Designing an antibody against a Bathyarchaeota DNA-binding protein

The surface this antibody Fv covers is mostly helical, with a short stretch of loop, and mixes acidic and basic side chains with a few hydrophobic ones. It belongs to a DNA-binding protein from unclassified Candidatus Bathyarchaeota. All structures and binding outcomes here come from computation, not measurement.

Target sequence: MVPIANLCRRYLMEKSGRVREEVKWWVEVARKNLERAEASVERGDFEAAVFWSQQTVEFMLKALVLFKGMLPPKTHNLVELYGLVRDLVGDVAEELLSELTPYYSISRYPDIFPGVPVVHRNTALRFLKFSRELFRKACEVMGVEV

Starting antibody: VH: EVQLVESGGGLVKPGGSLKLSCTASGFTFSRSYMSWVRQTPEKRLEWVAFISPDSRTIYYPDTVKGRFTISRDNAENTLYLQMSSLKSEDTAIYYCARRKKLSFDYWGLGTTLTVSS VL: DIQMTQSPSSLSASLGGRVTITCKASQDIIDVLAWYQHKPGKGPRLLIHYADELQPGIPSRFSGSGSGRDYSFSISNLEPEDVATYYCLQSYKGSSFGAGTKLELK

Here is the predicted structure of the unmutated complex.
């Protein structure tokens, strides 16, 4: 990461106020993803619940990357994204991020992505609770209303 | 078969230093989260260090932060704990432990550190 | 830091009986809780992770339950080999052990 390039990018975004609006957009999409995860648990669709939990966390971590003045990388790897923003959020259960990461590819078409068969209710609830807590903490860090 | 073998314990005076080692076998060490956990003479268990597979994430409790350094050599399947500024409260059996599913699923037999004047 | 309050500190029970040990966390740990058995001269043994998931090879007479901040561990049909000290562990934020419960047979 080139320090001069990052400094220039941050300066331009802060001056225009566009950083605040783009961060709010990422947070709003993440909030909708969290609502979808909650609804999926309620209807017993536990595979969808972990997918939306993963998407909630991914979008919030990308929002934090942008808030820090960096360009969010195009990745689904939650541990990699967390590494860029751990100074902002502090201790997070990185091992849960690692376990949640593969669910970005869980499909309603199960023949496309092997390796995540049945998602049990307890697994879906654990990741839902985790994603909700991370969402709330990230909003507090960024000073964004939920 | 998972095996974790600790070594390097001994008797040290307060303020001293000691380095513990743990040799791992029977699993892919380079892809595993690892920790050191100690048992005090009062039989309390205390986690003292955590390290990610690539060493990019390292955590310590406040009781040892700044005095203990966890590290790993993935080529040699070895975990380390460098301890400095040792206090009598650091007297314990030190276990090497593997992390899986946010648990310590395998432990060694431990190596004993005694900090005494 | 998350504090784990484990109760009781010691138990005495008869062969074939049932015991229950509890742990209370100072905050929600989202079921990231494990139970360990520790005997002198050995490393601790993982019995249960994620509050209620039994490790492979652990007898079904061991069980766990709970959610949020409140968790329980039970042993049914007590056997002589169950004489040990038992610990809970939260690993949601850092890692914190309960103080332990020493189990003895009458």
């Amino acid at each position: 990461m080139v320090p001069i390039a990052n400094l220039c990018r941050r300066y331009l975004m802060e001056k225009s106020g566009r950083v605040r609006e783009e961060v709010k957009w990422w947070v709003e999409v993440a909030r909708k993803n969290l609502e979808r995860a909650e609804a999926s648990v309620e209807r017993g669709d536990f595979e969808a619940a972990v997918f939306w939990s993963q998407q909630t966390v991914e979008f919030m971590l990308k929002a934090l990357v942008l808030f820090k003045g960096m360009l969010p990388p195009k990745t689904h790897n939650l541990v990699e994204l967390y590494g860029l923003v751990r100074d902002l959020v502090g201790d997070v259960a990185e091992e849960l991020l690692s376990e949640l990461t593969p669910y970005y590819s869980i499909s309603r078409y199960p023949d496309i992505f092997p390796g995540v068969p049945v998602v049990h209710r307890n697994t879906a609830l654990r990741f839902l609770k985790f994603s909700r807590e991370l969402f709330r903490k990230a909003c507090e860090v960024m000073g964004v209303e939920v | 078969e998972v095996q974790l073998v600790e070594s390097g314990g001994g008797l040290v005076k307060p303020g001293g230093s000691l380095k513990l080692s743990c040799t791992a076998s029977g699993f892919t060490f380079s892809r595993s989260y690892m920790s050191w956990v100690r048992q005090t003479p009062e039989k309390r268990l205390e986690w003292v260090a955590f390290i990610s597979p690539d060493s990019r994430t390292i955590y310590y409790p406040d009781t040892v932060k700044g005095r203990f350094t966890i590290s790993r050599d993935n080529a040699e399947n070895t975990l380390y704990l460098q301890m400095s500024s040792l206090k009598s409260e650091d007297t314990a059996i030190y276990y090497c432990a593997r992390r899986k599913k946010l648990s310590f699923d395998y432990w060694g037999l431990g190596t004993t550190l005694t900090v005494s004047s | 830091d998350i504090q784990m309050t484990q109760s009781p500190s010691s138990l005495s029970a008869s062969l074939g009986g049932r015991v229950t040990i509890t742990c209370k966390a100072s905050q929600d740990i989202i079921d990231v809780l494990a139970w360990y058995q520790h005997k002198p001269g050995k490393g601790p043994r993982l019995l249960i992770h994620y509050a209620d998931e039994l490790q492979p090879g652990i007898p079904s007479r061991f069980s766990g339950s709970g959610s949020g901040r409140d968790y329980s561990f039970s042993i049914s049909n007590l056997e002589p080999e169950d004489v040990a000290t038992y610990y809970c562990l939260q690993s949601y934020k850092g890692s914190s052990f309960g103080a332990g419960t020493k189990l003895e047979l009458k």

Antibody residues carry the prefix H: for the heavy chain or L: for the light chain, and target residues have no prefix. Numbering is sequential along each chain. Each variant is built on and compared with the current lead, initially the starting antibody.

Q: What does L:S91→G do in CDR-L3?

A: It is predicted to be harmful, so serine stays. Neither residue keeps a steady contact with the target, which leaves the loss unexplained by the interface. Glycine may loosen the loop.

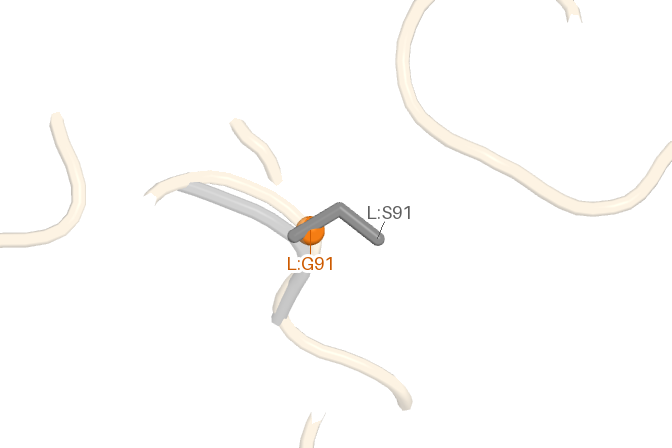
L:S91→G, with no target residue near enough to draw; close-ups show old side chains in gray, new ones in orange and target residues in blue. Only one of the repeated predictions is pictured each time, with dashes for its possible hydrogen bonds; the text goes by what most predictions agree on, which may be fewer bonds.

Q: How does L:Y50→G fare in CDR-L2?

A: This substitution is predicted to be very harmful and is dropped. The tyrosine hydrogen-bonds to E99 and rests against R126. Glycine has no side chain for either job, and the variant cannot be placed reliably on the target.

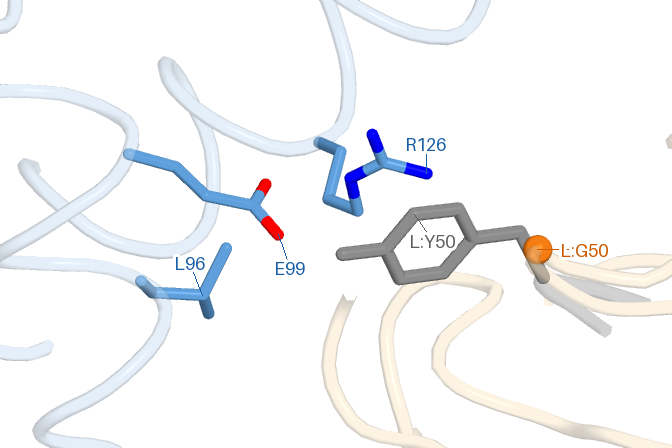
L:Y50→G beside target L96, E99 and R126.

Q: What follows from H:S52→H in CDR-H2?

A: Considerable harm is predicted, and the lead is unchanged. Serine only grazes E94, yet with histidine the binding arrangement becomes uncertain. There may be too little room here for a ring.

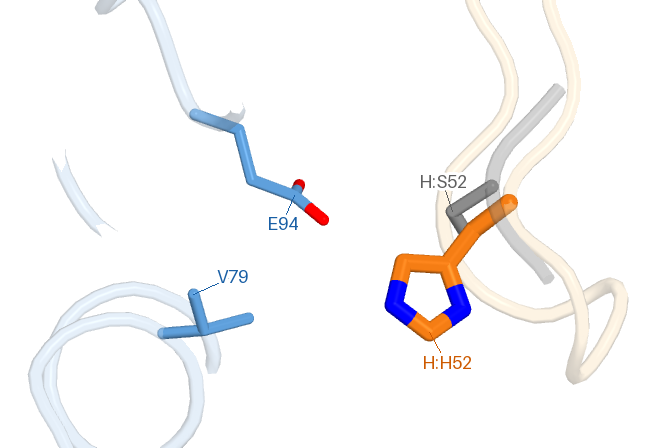
H:S52→H overlaid on the earlier design's pose, with target V79 and E94.

Q: What about L:D31→G in CDR-L1?

A: It is predicted to be helpful, and this variant becomes the current lead. Position 31 has no lasting target contact before or after. Elsewhere, R86 gains a hydrogen bond from H:Y59 and loses its backbone hydrogen bond with H:R56. That exchange does not clearly explain the gain.

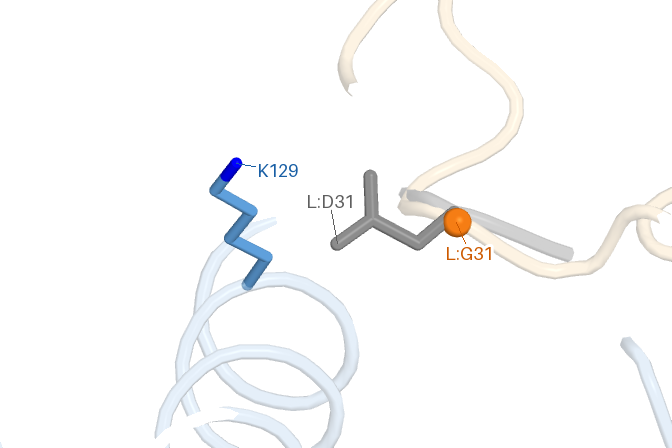
L:D31→G near target K129.

Q: How do H:Y33→S in CDR-H1 and H:R99→L in CDR-H3 fare together?

A: The pair is predicted to be very harmful and is discarded. In the lead, H:Y33 hydrogen-bonds to E94 and lies against E94 and E95, while H:R99 contacts E95 and forms a salt bridge with it. The variant has no dependable modelled fit. Depriving these glutamates of their partners is a plausible cause, but neither substitution can be singled out.

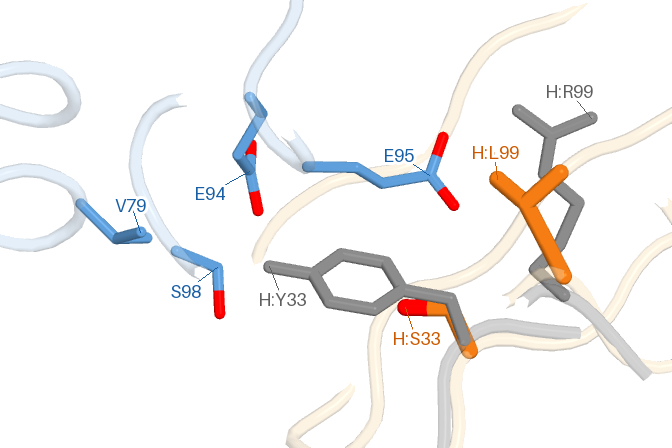
H:Y33→S and H:R99→L overlaid on the earlier design's pose, with target E94 and E95.

Q: What happens when H:Y33→R is combined with L:V32→G in CDR-L1?

A: A strongly harmful effect is predicted, so neither is kept. The tyrosine that engages E94 and E95 is gone, as is a valine that brushes R126, and no convincing complex emerges. Arginine complements the glutamates in charge but may not replace a flat ring. The accompanying glycine could also be responsible.

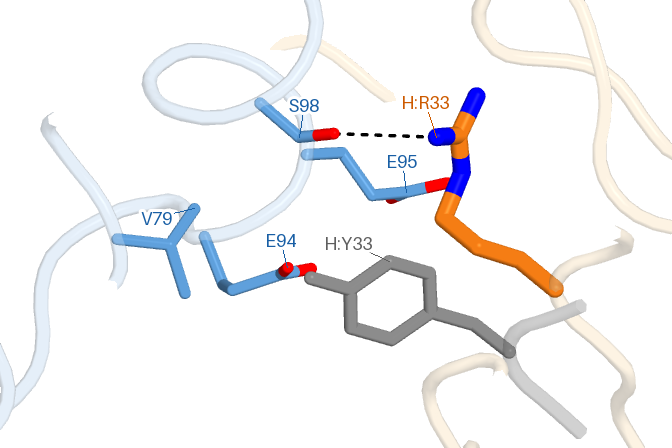
H:Y33→R with target V79, E94, E95 and S98.

Q: What is the effect of L:Y92→Q in CDR-L3?

A: It is predicted to be very harmful, and tyrosine stays. The ring lies against A93, L96 and E133, and the residue also hydrogen-bonds to E133. Glutamine holds no steady contact, suggesting that a polar group needs the ring's reach and surface here. Other contacts shift too: H:T57 loses its packing against E94, L:I30 leaves K129, and R86 trades H:Y59 for H:R56 again.

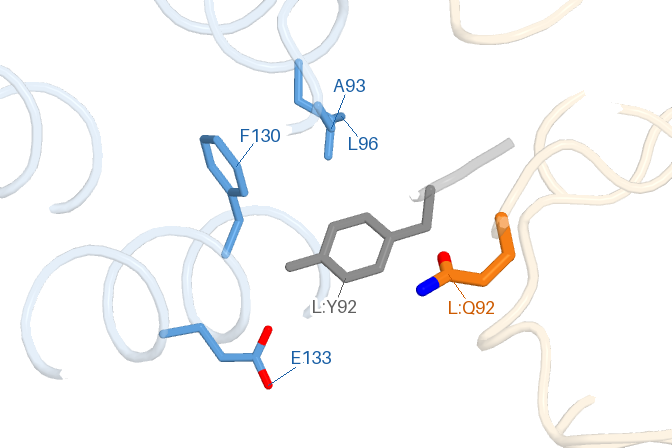
L:Y92→Q with target A93, L96, F130 and E133.

Q: How does H:S52→D compare with the lead?

A: Aspartate is predicted to be highly harmful and is not adopted. Serine's light touch on E94 gives way to an uncertain pose. Repulsion from E94 could contribute, but since histidine also fares badly, limited space is the simpler shared explanation.

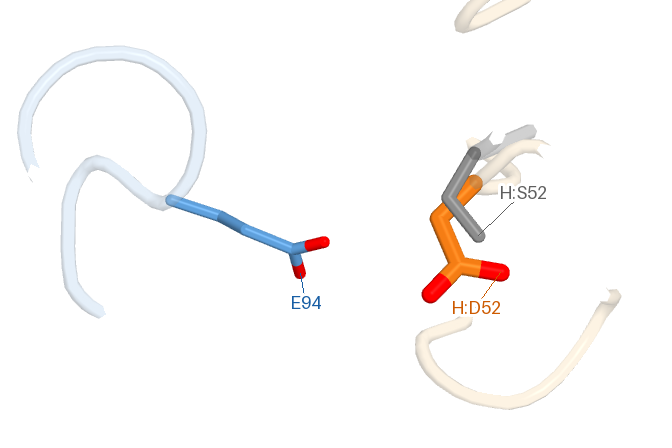
H:S52→D beside target E94.

Q: What does L:Y50→R do?

A: The prediction is that it is very harmful, so the lead stands. Tyrosine spans acidic E99 and basic R126, whereas the arginine variant finds no reliable placement. A positive charge might suit E99, but it may repel R126, and the aromatic ring is lost.

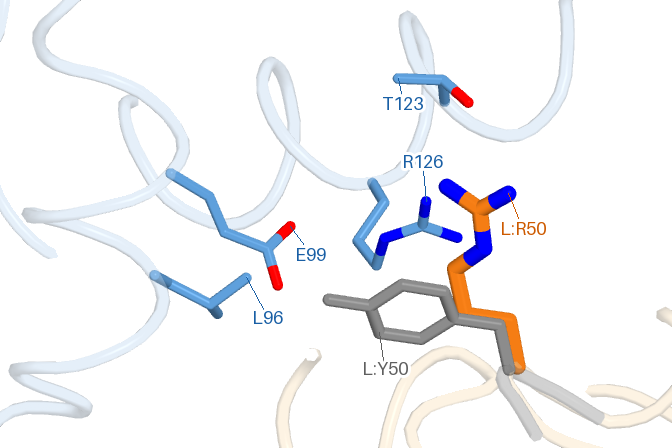
L:Y50→R overlaid on the earlier design's pose, with target L96, E99 and R126.

Q: What comes of H:L102→S in CDR-H3?

A: This substitution is predicted to be helpful and joins L:D31→G in the current lead. Leucine presses against E95 and L96, while serine only skims those residues and E99. L:Y50 now packs against L96 and E99, although the hydrogen bond from H:Y59 to R86 disappears. A small polar residue may suit these acidic surroundings and let the tyrosine settle closer.

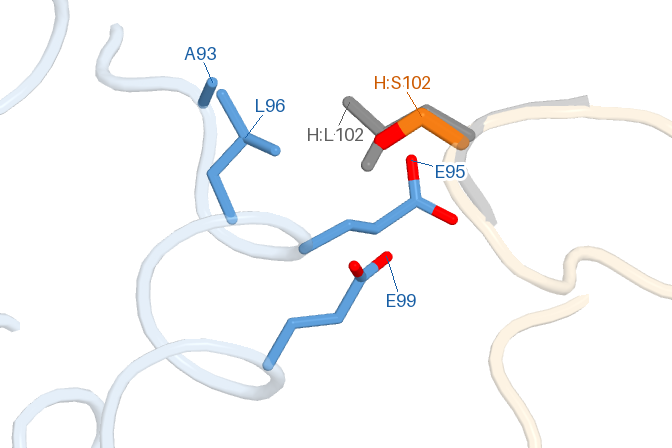
H:L102→S with target A93, E95, L96 and E99.

Q: How does H:F104→L fare in the same loop?

A: It is predicted to be harmless but brings no clear gain, so phenylalanine stays. Neither side chain steadily touches the target. H:K101 picks up a contact with E99, apparently to little effect.

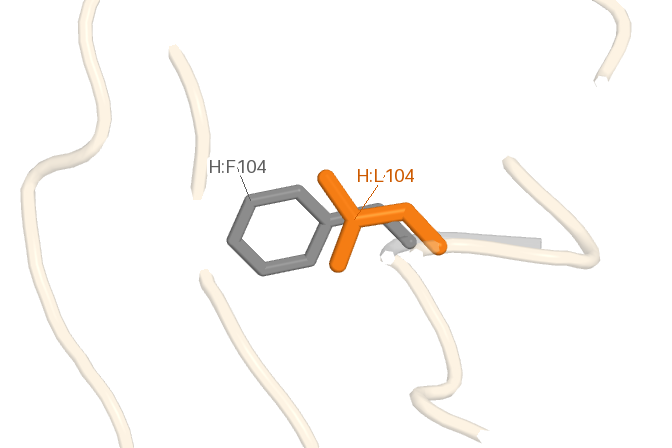
H:F104→L, with no target residue near enough to draw.

Q: What about H:F50→M in CDR-H2?

A: Methionine is predicted to be very harmful and is set aside. Phenylalanine sits against E95, which methionine hardly reaches, and a new hydrogen bond from H:Y59 to E94 does not compensate. A rigid ring probably supports the carbon stem of the glutamate better than a flexible chain does.

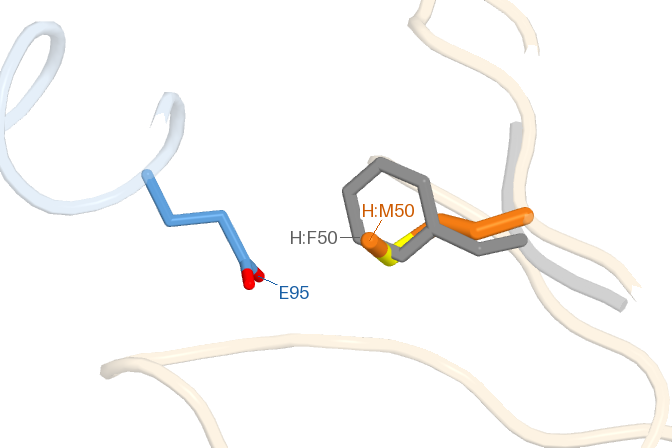
H:F50→M beside target E95.

Q: What happens with L:Y50→E?

A: Severe harm is predicted, and the lead is retained. Tyrosine here contacts L96, E99 and R126 and hydrogen-bonds to E99. With glutamate, no trustworthy pose is found. It may repel E99, but the results with glycine and arginine point to loss of the tyrosine as the common problem.

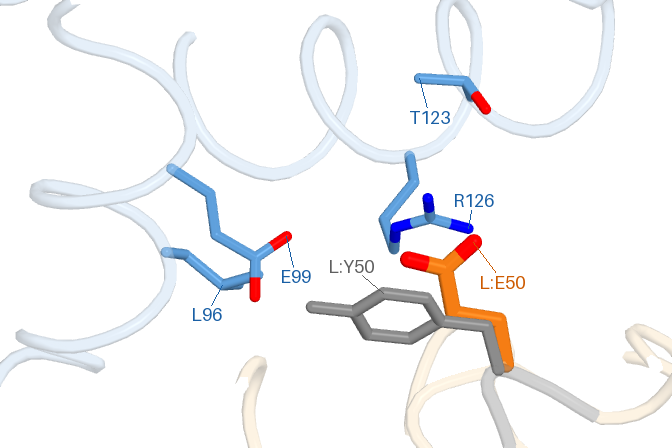
L:Y50→E overlaid on the earlier design's pose, with target L96, E99 and R126.

Q: What does H:Y33→E do on its own?

A: It is predicted to be very harmful and is rejected. The tyrosine's hydrogen bond to E94 and packing against E94 and E95 give way to a poorly defined complex. Glutamate removes the ring and brings a negative charge toward acidic neighbours, and both effects probably matter.

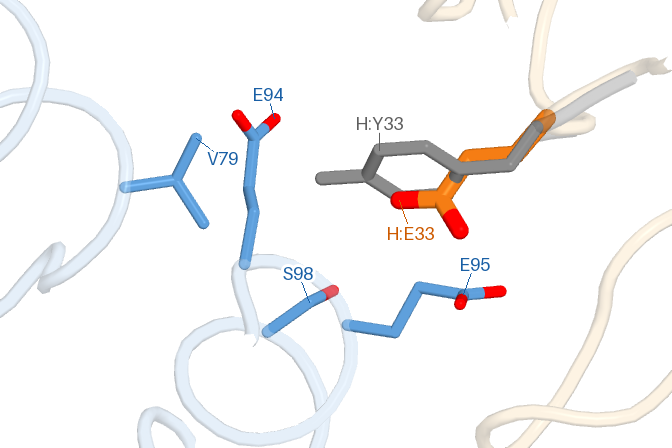
H:Y33→E overlaid on the earlier design's pose, with target E94 and E95.

Q: How does L:Y50→R fare now that the lead carries H:S102?

A: Again it is predicted to be very harmful, and tyrosine remains. Replacing the ring that contacts L96, E99 and R126 leaves the antibody's placement in doubt. Any room freed by the serine does not appear to make arginine acceptable.

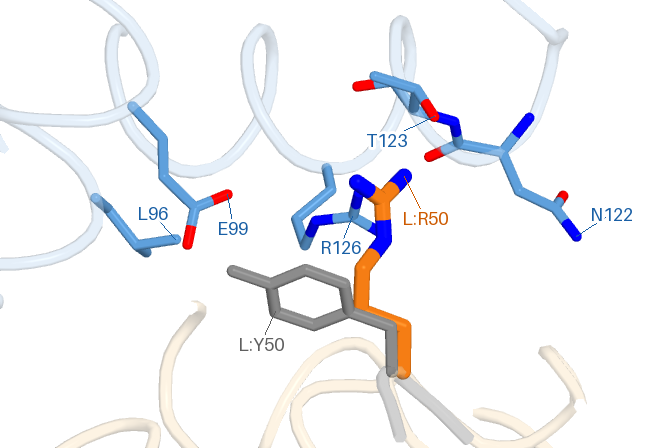
L:Y50→R overlaid on the earlier design's pose, with target L96, E99, N122, T123 and R126.

Q: What follows from pairing H:I58→K with H:Y59→V in CDR-H2?

A: Together they are predicted to be helpful, and both enter the current lead. Position 58 has no steady target contact with either side chain. Valine keeps the tyrosine's contact with D91 but gives up its hydrogen bond to Y82, and H:T57 stops packing against E94. These losses do not explain the gain. Lysine might offer favorable charge near an acidic surface, but neither substitution is tested alone.

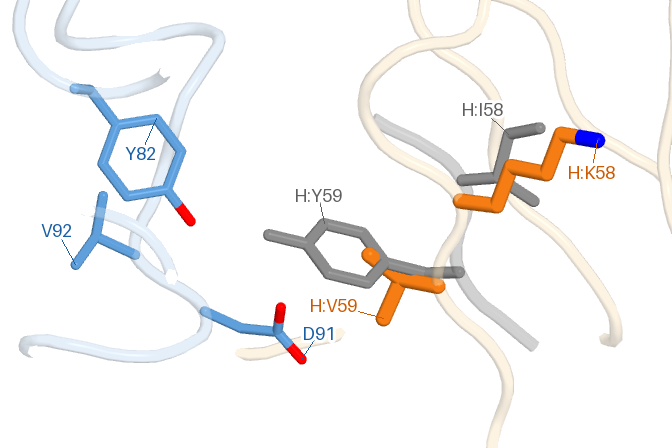
H:I58→K and H:Y59→V with target Y82, D91 and V92.

Q: What follows from pairing H:Y33→H with H:V59→H?

A: The combination is predicted to be harmful, so the lead is unchanged. H:H33 still lies against E95 but loses the tyrosine's hydrogen bond and packing with E94. H:H59 keeps the D91 contact and adds a hydrogen bond to it, while H:T57 packs against E94 again. The losses at position 33 may outweigh these gains, though the two substitutions cannot be separated.

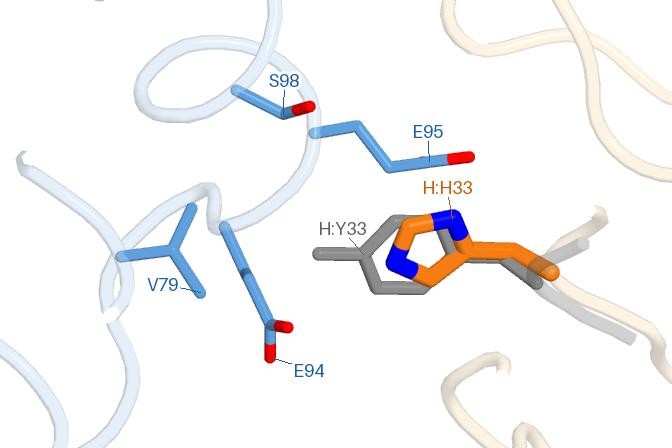
H:Y33→H with target V79, E94, E95 and S98.

The best design overall carries L:D31→G, H:L102→S, H:I58→K and H:Y59→V. It is predicted to be far better than the starting antibody, and its interface is modelled with confidence.

Final antibody: VH: EVQLVESGGGLVKPGGSLKLSCTASGFTFSRSYMSWVRQTPEKRLEWVAFISPDSRTKVYPDTVKGRFTISRDNAENTLYLQMSSLKSEDTAIYYCARRKKSSFDYWGLGTTLTVSS VL: DIQMTQSPSSLSASLGGRVTITCKASQDIIGVLAWYQHKPGKGPRLLIHYADELQPGIPSRFSGSGSGRDYSFSISNLEPEDVATYYCLQSYKGSSFGAGTKLELK

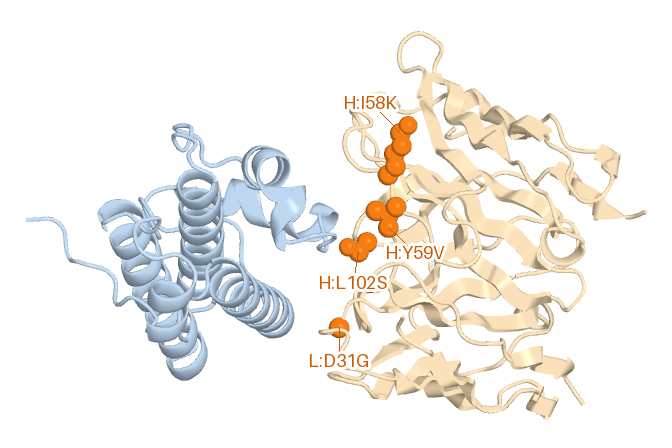
The whole final complex, with the target pale blue, the antibody pale orange and side chains that differ from the start as orange spheres.

For this target, the predictions favor aromatic rings laid against its charged side chains. Tyrosine suits H:33 at E94 and E95, L:50 at L96, E99 and R126, and L:92 at A93, L96 and E133, each combining packing with a hydrogen bond. Phenylalanine suits H:50 against E95. Around them, the modelled interface keeps salt bridges from H:R99 to E95 and from L:K93 to E133, along with hydrogen bonds from H:R56, H:T57 and L:D52 and packing from L:I30, although none of these is tested alone.

The predictions also favor small residues at certain positions: serine at H:52 and H:102, and glycine at L:31. Lysine at H:58 and valine at H:59 are supported only as a pair. The changes to avoid, by these predictions, are enlarging H:S52, putting glycine at L:91, and trading the key rings for small, flexible or charged side chains, even where a charge looks complementary.